Substitutions in a minibinder against shikimate kinase

The target is shikimate kinase from Actinomycetes, an enzyme that phosphorylates shikimate on the route to the aromatic amino acids. Its site consists of helices and the loops between them, where numerous arginines and a lysine lie among acidic side chains, glycines and hydrophobic patches.

Target sequence: MTGPTAPTKPLAVLIGPPGSGKTTVARLLARRLGVGFRDTDRDLEAAAGRRIRELVEEEGEAHFRVREREAVHRALIEHGGVLALGGGAVLEESTQLLLRGHTVVHLAVSVGQLTRRIGTAASRPLLVDDPQARLRTLLTVRTPIYRRLATHTVCGDGPSRVVAARVAQLFAA

The starting design is a minibinder of 71 residues: MKVELDGKEIDLDDAVMVQLSPDIRLYGKPLEDAEVRISTVLLVDGEDKVIGAQPMSRSDFYDLIFEFKKQ

Predicted starting complex, target first:
């Protein structure tokens, strides 16, 4: 029989870049499937005894990534519902290894959608080395990683309810 | 600083701010300790105009910030 600390495997793990709508889609998907939703932010803050903002400001990116990895690894063995992972969390090799054997759904968002959501595709002329170019580079670097980790890649463009419905079809009998 | 979004005035005084370019700022404002609302503001002729707004997890907000701070 399973106990409170027994391994539990998430039904679905959502990955994708920041701005892909992972958390919103994961929450909607969990509701559709009648299961729990979790992301790792609250776990990270509880374990650290600090808010993420404070952690980043006082300790920097490297320490944040250590705490993020720990929270993700715990969630992967404790949560049985829908789990959303931070866009950078899956770049850690040990996390990638743990994702083997999980159902991993990559929300693939077009450059155009991502830049519109973040607001870097403003209506004024683009300048060289602008924020839109930075987001394009992020996608170029990370998309091969997301695709390699994913058991399913789903179009993440459009309203979150439509995307959540699209993902839910993967679980239809 | 106060900006208008969808007919509502939003106070960004307590938001985390990142300068993305000379004319574009990204703000991250907490939403009841669960998520961060980003607001991307463009300065046009001395006026601030919201040009993007998106909820995201706190982890994704800082992931985005780290990417923008790489030069």
């Amino acid at each position: 029989m399973t106990g409170p600390t027994a391994p539990t495997k998430p039904l679905a793990v959502l990955i994708g870049p920041p701005g892909s709508g992972k958390t919103t889609v994961a929450r909607l998907l969990a509701r559709r499937l009648g299961v729990g939703f979790r992301d790792t932010d609250r776990d990270l803050e509880a374990a650290a005894g600090r808010r993420i903002r404070e952690l980043v400001e006082e300790e920097g990116e490297a320490h944040f990534r250590v705490r993020e990895r720990e929270a993700v690894h715990r969630a992967l063995i404790e949560h049985g519902g829908v789990l959303a992972l931070g866009g950078g969390a899956v770049l850690e090799e040990s996390t990638q290894l743990l994702l083997r054997g999980h159902t991993v759904v990559h929300l693939a968002v077009s450059v155009g959608q991502l830049t519109r959501r973040i607001g870097t595709a403003a209506s004024r002329p683009l300048l060289v080395d602008d924020p839109q170019a930075r987001l394009r580079t992020l996608l170029t670097v990370r998309t091969p990683i997301y695709r390699r980790l994913a058991t399913h890649t789903v179009c993440g463009d459009g309203p979150s309810r439509v995307v959540a419905a699209r993902v839910a079809q993967l679980f239809a009998a | 600083m106060k900006v208008e979004l969808d007919g509502k005035e939003i106070d960004l005084d307590d938001a985390v701010m990142v300068q993305l370019s000379p004319d574009i700022r990204l703000y991250g404002k907490p939403l009841e300790d669960a998520e961060v609302r980003i607001s991307t503001v463009l300065l046009v002729d001395g006026e601030d105009k919201v040009i993007g707004a998106q909820p995201m997890s706190r982890s994704d907000f800082y992931d985005l910030i780290f990417e923008f701070k790489k030069q």

All structures and effects on binding come from a predictive model and are plausible estimates, not measurements. Each trial alters the best design so far, called the reference, and is compared with it.

1. The first trial puts tryptophan in place of Met56, a binder strand residue that only grazes target Gly19 and Ile118. With this substitution, predicted binding falls sharply, and the reference stands. The indole packs on target Pro18, Gly19 and Ile118, but the binder shifts and its Asp23 loses a salt bridge to target Arg124. The ring is probably too bulky to fit without displacing the binder.

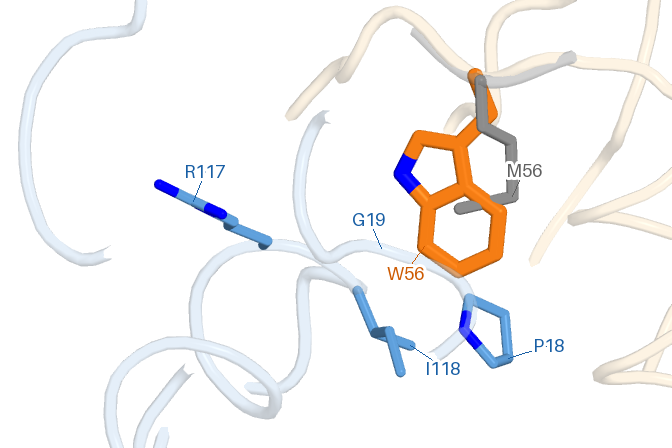
Tryptophan in place of Met56 near target Pro18, Gly19 and Ile118, with the old side chain gray, the new one orange and target residues blue. Each close-up shows one of several predicted models, with close polar atoms joined by dashes; only those that persist from model to model count as bonds in the text.

2. This trial combines leucine in place of Glu35, tyrosine in place of Phe66, glutamine in place of Glu67 and tyrosine in place of Phe68. The glutamates pair with target Arg27 and Arg142, respectively. Phe66 rests on target Val56, Glu61 and Phe64, and Phe68 on target Pro131, Arg134 and Leu135. In short, binding is likely worse, and the set is dropped. The tyrosines keep the packing and add hydrogen bonds to the target backbone, but both salt bridges vanish and the binder moves. No single substitution can be blamed.

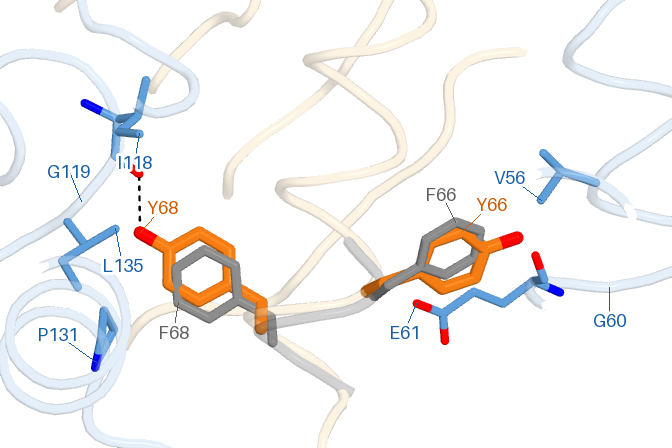
Tyrosines in place of Phe66 and Phe68, with target Val56, Glu61, Ile118, Pro131 and Leu135.

3. Tyrosine goes in place of Arg37, a binder loop residue with no lasting target contact. When it is introduced, binding should strengthen, and the variant becomes the reference. The tyrosine makes no lasting contact either, although binder Arg58 gains a salt bridge to target Asp41. The contacts do not clearly explain the gain; shedding a positive charge may help against so arginine-rich a site.

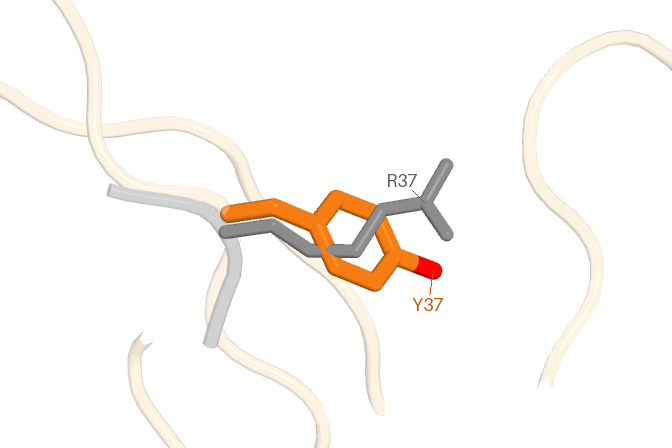
Tyrosine in place of Arg37, with no target residue near enough to be drawn.

4. Leucine is tried in place of Ile51, a binder strand residue lying against target Gly119. Predicted affinity is essentially unaltered, so isoleucine stays. Leucine lies against the same glycine, which suggests that this stretch of target loop accepts either isomer.

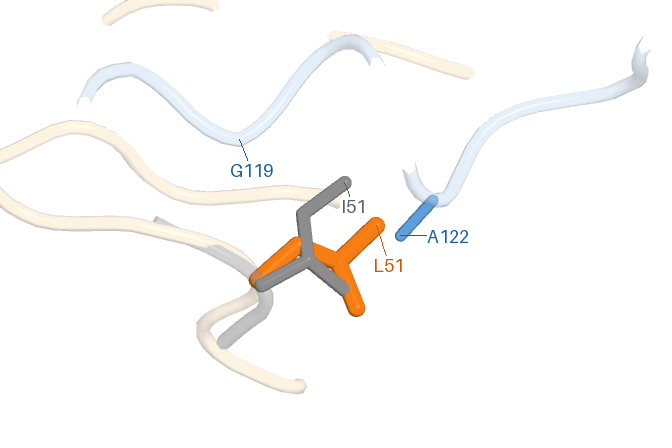
Leucine in place of Ile51, beside target Gly119 and Ala122.

5. Tryptophan is put in place of Arg58, a binder helix residue that pairs with target Asp41 and Glu45 but lies near the like charge of target Arg42. The model judges the change inconsequential, and it is not retained. Tryptophan keeps a backbone hydrogen bond to Asp41 and packs on target Ile52. The new packing and relief from repulsion may offset the lost salt bridges.

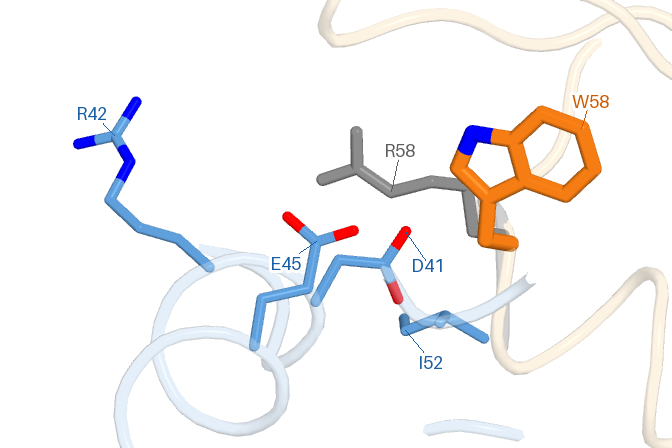
Tryptophan in place of Arg58, among target Asp41, Arg42, Glu45 and Ile52.

6. This variant has isoleucine in place of Thr40, a binder strand residue that hydrogen-bonds to the backbone of target Ile118 and touches target Gly119. With isoleucine present, predicted binding falls, and the reference is kept. The new residue has no lasting contact, the binder shifts, and its Leu20 and Ser21 leave target Pro131. In this arrangement, the threonine's hydrogen bond may help position the strand.

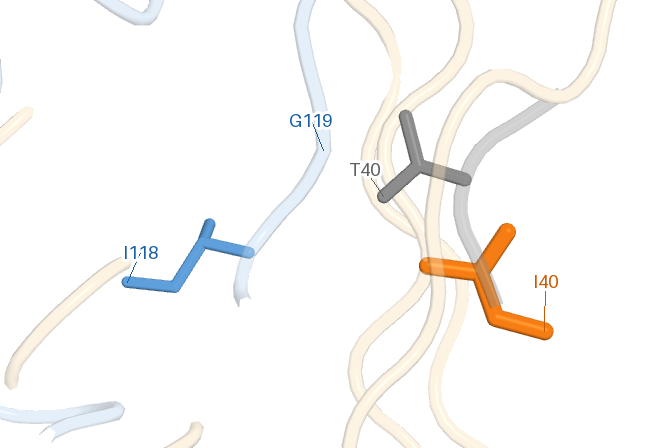
Isoleucine in place of Thr40, near target Ile118 and Gly119.

7. This trial brings together leucine in place of Asp60, tryptophan in place of Leu64, leucine in place of Phe66 and tyrosine in place of Gln71. Asp60 pairs with target Lys22 and hydrogen-bonds to the backbone of target Gly87, while Leu64 packs on target Pro18 and Ile118. Phe66 covers the target's Val56 patch, and Gln71 brushes target Arg134. The likely result is much worse binding, and the set is discarded. The model cannot place the variant reliably. Lost charge pairing and crowding near Pro18 are both plausible, but cannot be separated.

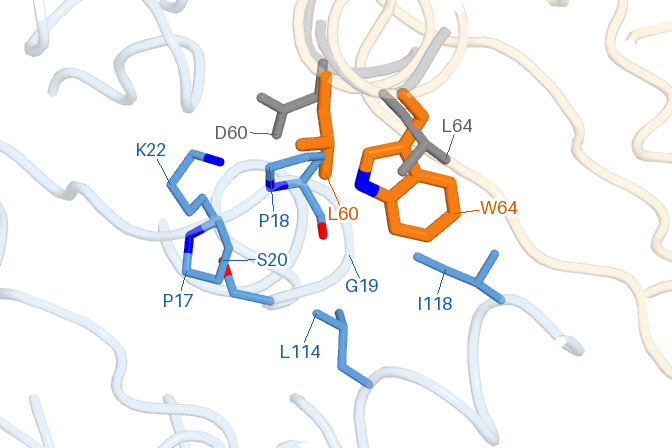
Leucine in place of Asp60 and tryptophan in place of Leu64, laid onto the earlier design's pose near target Pro18, Lys22 and Ile118.

8. Asparagine goes in place of Asp63, a binder helix residue that pairs with target Arg65 and Arg142, touches target Pro18 and hydrogen-bonds to the backbone of target Gly88. When this is applied, binding should weaken, so aspartate remains. Asparagine hydrogen-bonds to target Arg65, Glu68 and Gly88 but forms no salt bridge. Because the side chains are so alike in shape, the negative charge is probably what matters between these arginines.

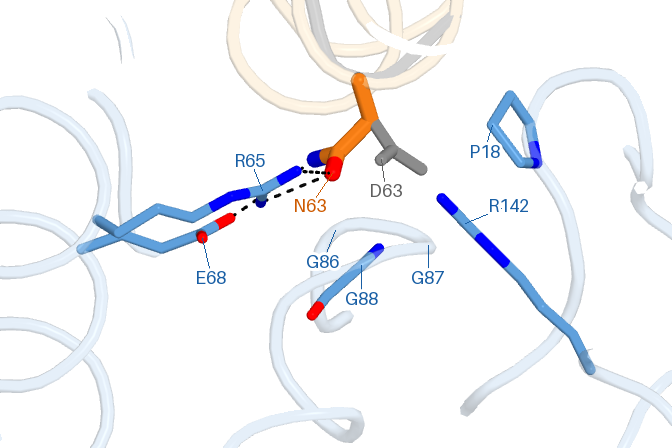
Asparagine in place of Asp63, with target Arg65, Glu68, Gly88 and Arg142.

9. Glutamate is tried in place of Pro55, a binder strand residue in slight contact with target Thr24. Expected affinity is about the same, and proline is kept. The glutamate hydrogen-bonds to Thr24 and pairs with target Arg27. These bonds may merely repay the cost of removing water from the charged groups.

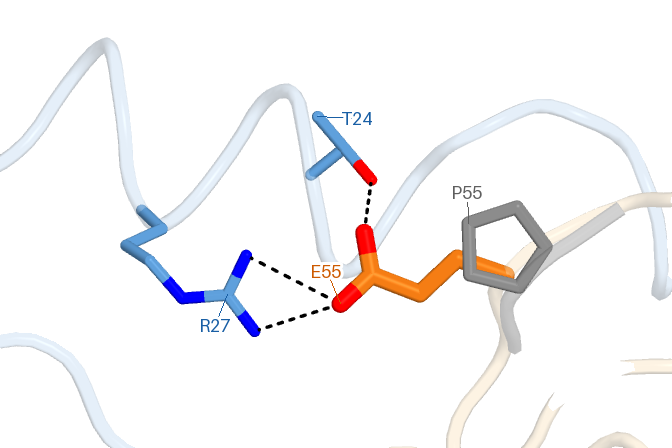
Glutamate in place of Pro55, beside target Thr24 and Arg27.

10. Arginine is put in place of Glu67, a binder helix residue that packs on target Leu138 and pairs with target Arg142. The computed effect is negligible, and the reference is unchanged. Arginine still packs on Leu138 and now pairs with target Glu61, though it lies close to target Arg65 and Arg142. The position seems to tolerate either charge, perhaps because each finds a partner.

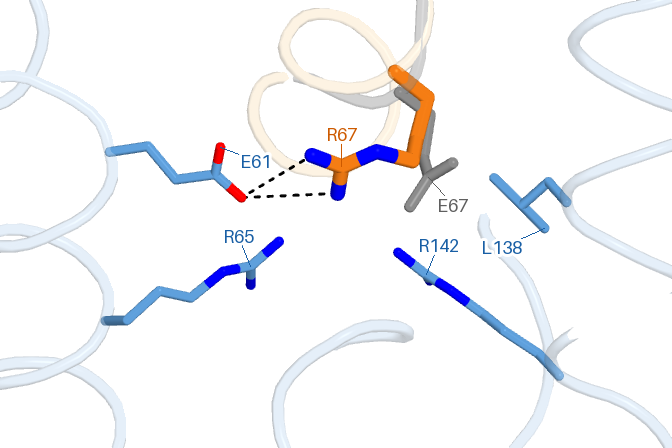
Arginine in place of Glu67, among target Glu61, Arg65, Leu138 and Arg142.

11. The substitutions here are lysine in place of Leu20, arginine in place of Gln54, leucine in place of Arg58 and histidine in place of Leu64. Leu20 touches target Pro131, Gln54 target Gly19 and Arg117, Arg58 target Asp41 and Glu45, and Leu64 target Pro18 and Ile118. With these in place, predicted binding drops steeply, and none is kept. No dependable bound arrangement emerges. New positive charges near target arginines, or a polar ring on a hydrophobic patch, could be responsible. Losing Arg58 is a less likely cause, given trial 5.

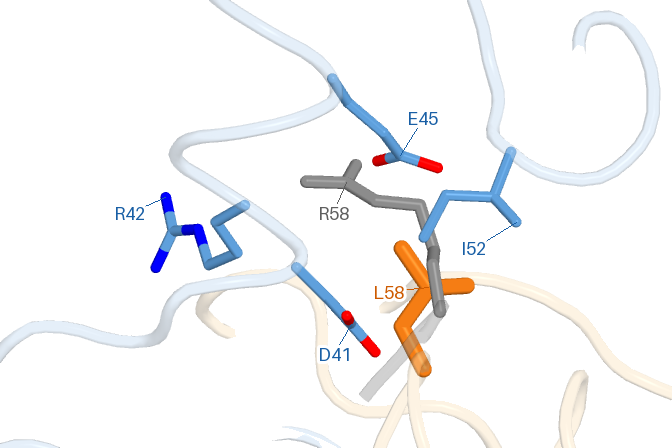
Leucine in place of Arg58, with target Asp41, Arg42, Glu45 and Ile52.

12. Lysine goes in place of Ser59, a binder helix residue that hydrogen-bonds to target Asp41 through both backbone and side chain. Binding is likely far worse, and serine stays. The model finds no convincing placement for the binder. Although lysine could in principle pair with an aspartate, it is probably too long for a space that suits serine.

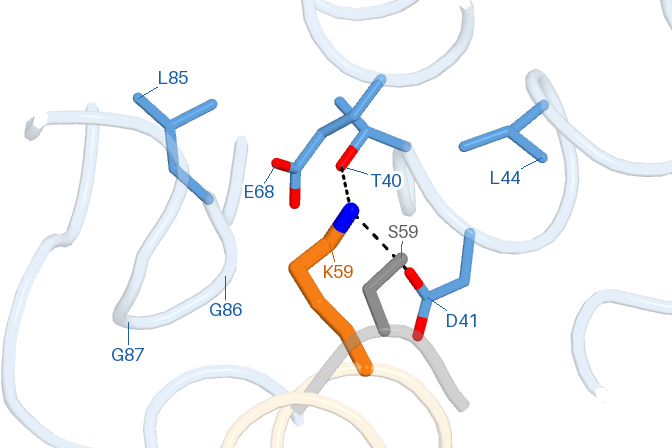
Lysine in place of Ser59, with target Asp41, Leu44, Glu68, Gly86 and Gly87.

13. This variant carries proline in place of Asp33, glutamate in place of Gly52, alanine in place of Asp60 and methionine in place of Phe66. Asp33 pairs with target Arg42, and Gly52 skims the target from Arg116 to Gly119. Asp60 holds target Lys22, and Phe66 covers the target's Val56 patch. When all are applied, binding should weaken greatly, so the reference stands. The modelled complex is too uncertain to give contacts. As in trial 7, Asp60 and Phe66 are both lost, but crowding at position 52 or the new proline could also contribute.

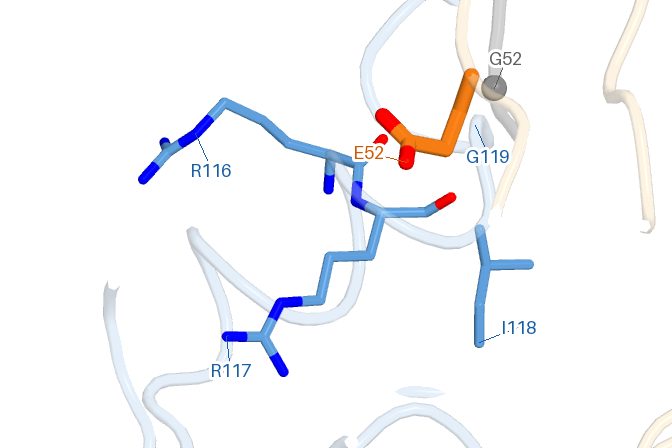
Glutamate in place of Gly52, laid onto the earlier design's pose beside target Arg116, Arg117, Ile118 and Gly119.

14. This trial combines valine in place of Ile51, glycine in place of Phe66, proline in place of Glu67 and tyrosine in place of Phe68. The original residues meet target Gly119, the Val56 patch, Leu138 and Arg142, and the Pro131 patch, in that order. Predicted affinity is severely compromised, and the set is abandoned. The binder has no reliable modelled position. Adjacent glycine and proline would be expected to unravel its helix, though their effect is not isolated.

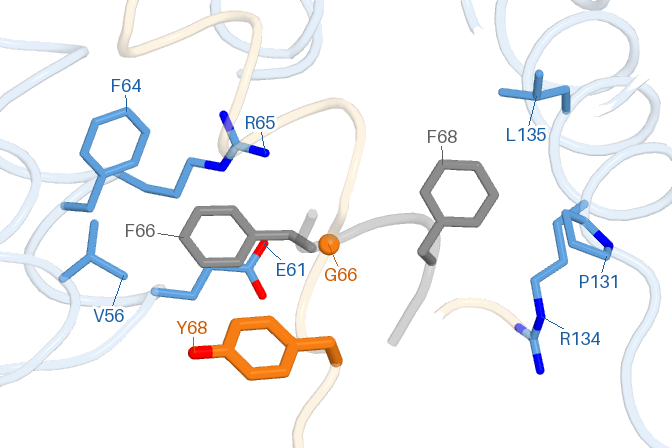
Glycine in place of Phe66 and tyrosine in place of Phe68, laid onto the earlier design's pose near target Val56, Phe64, Pro131 and Leu135.

15. This variant has glutamine in place of Val18, glutamine in place of Ile38, leucine in place of Ile51 and tryptophan in place of Arg58. Val18 and Ile38 lack lasting contacts in the reference, Ile51 touches target Gly119, and Arg58 pairs with target Asp41 and Glu45. The model judges the combination beneficial, and it becomes the reference. Gln38 packs on Asp41, Trp58 on target Ile52, and Leu51 on target Gly119, Ala122 and Ser123, while Gln18 stays clear. Binder Leu43 also reaches target Gly119 and Thr120. Since Leu51 and Trp58 were each neutral alone, the gain presumably involves the glutamines or the combination.

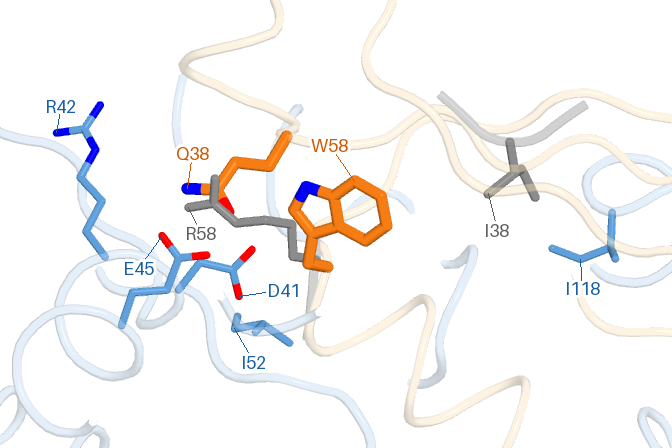
Tryptophan in place of Arg58 and glutamine in place of Ile38, with target Asp41, Arg42, Glu45, Ile52 and Ile118.

16. Leucine goes in place of Thr40, which in the current reference has no lasting target contact. With leucine present, predicted binding rises, and the substitution is kept. Leucine makes no lasting contact itself, but binder Tyr37 now packs on target Asp41 and hydrogen-bonds to target Glu45. Binder Glu35 regains a salt bridge to target Arg27 lost in trial 15, while some other contacts lapse. The benefit appears indirect. Unlike in trial 6, the threonine has no bond to the target to forfeit, although leucine's different branching may also matter.

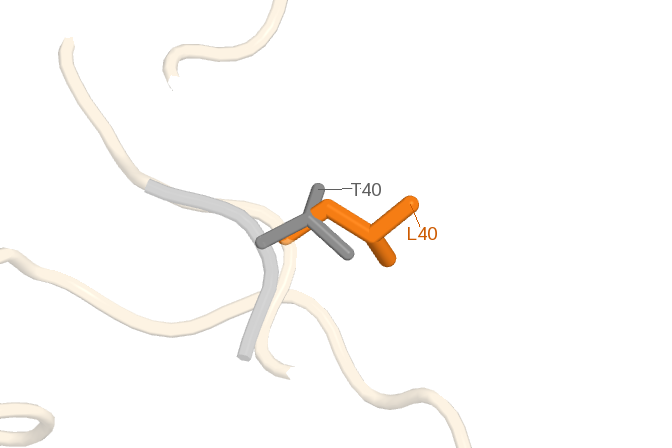
Leucine in place of Thr40, with no target residue near enough to be drawn.

The best design overall is that of trial 16, which carries Gln18, Tyr37, Gln38, Leu40, Leu51 and Trp58. It is predicted to bind far better than the starting design, and its interface is modelled with confidence.

Final sequence: MKVELDGKEIDLDDAVMQQLSPDIRLYGKPLEDAEVYQSLVLLVDGEDKVLGAQPMSWSDFYDLIFEFKKQ

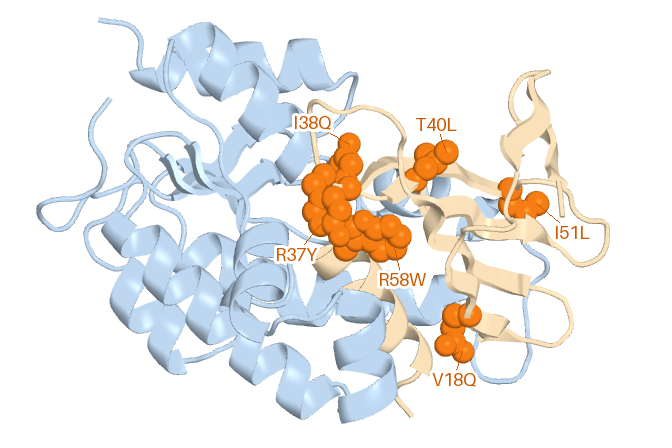
The whole final complex, with the target pale blue, the binder pale orange and the side chains that differ from the start as orange spheres.

The predictions favor an interface carried by the binder's helix. Single substitutions support a small hydrogen-bonding residue at position 59, facing target Asp41, and a negative charge at 63, between target Arg65 and Arg142. The modelled contacts also suggest keeping Asp60 against target Lys22, Leu64 on target Pro18 and Ile118, and aromatic rings at 62, 66 and 68 on the patches around target Ile52, Val56 and Pro131. That evidence is weaker, because Tyr62 is never varied and the others change only in groups.

Around this core, the predictions favor tyrosine over arginine at binder position 37, aliphatic packing from position 51 onto the target's Gly119 loop, and leucine at 40 once the threonine there no longer bonds to the target. Binder positions 55, 58 and 67 tolerate changes of charge. The model disfavors a bulky ring at 56, a long side chain at 59, a neutral amide at 63 and, less certainly, helix-breaking residues at 66 and 67. Added contacts appear to be worth little if they displace the binder from this arrangement.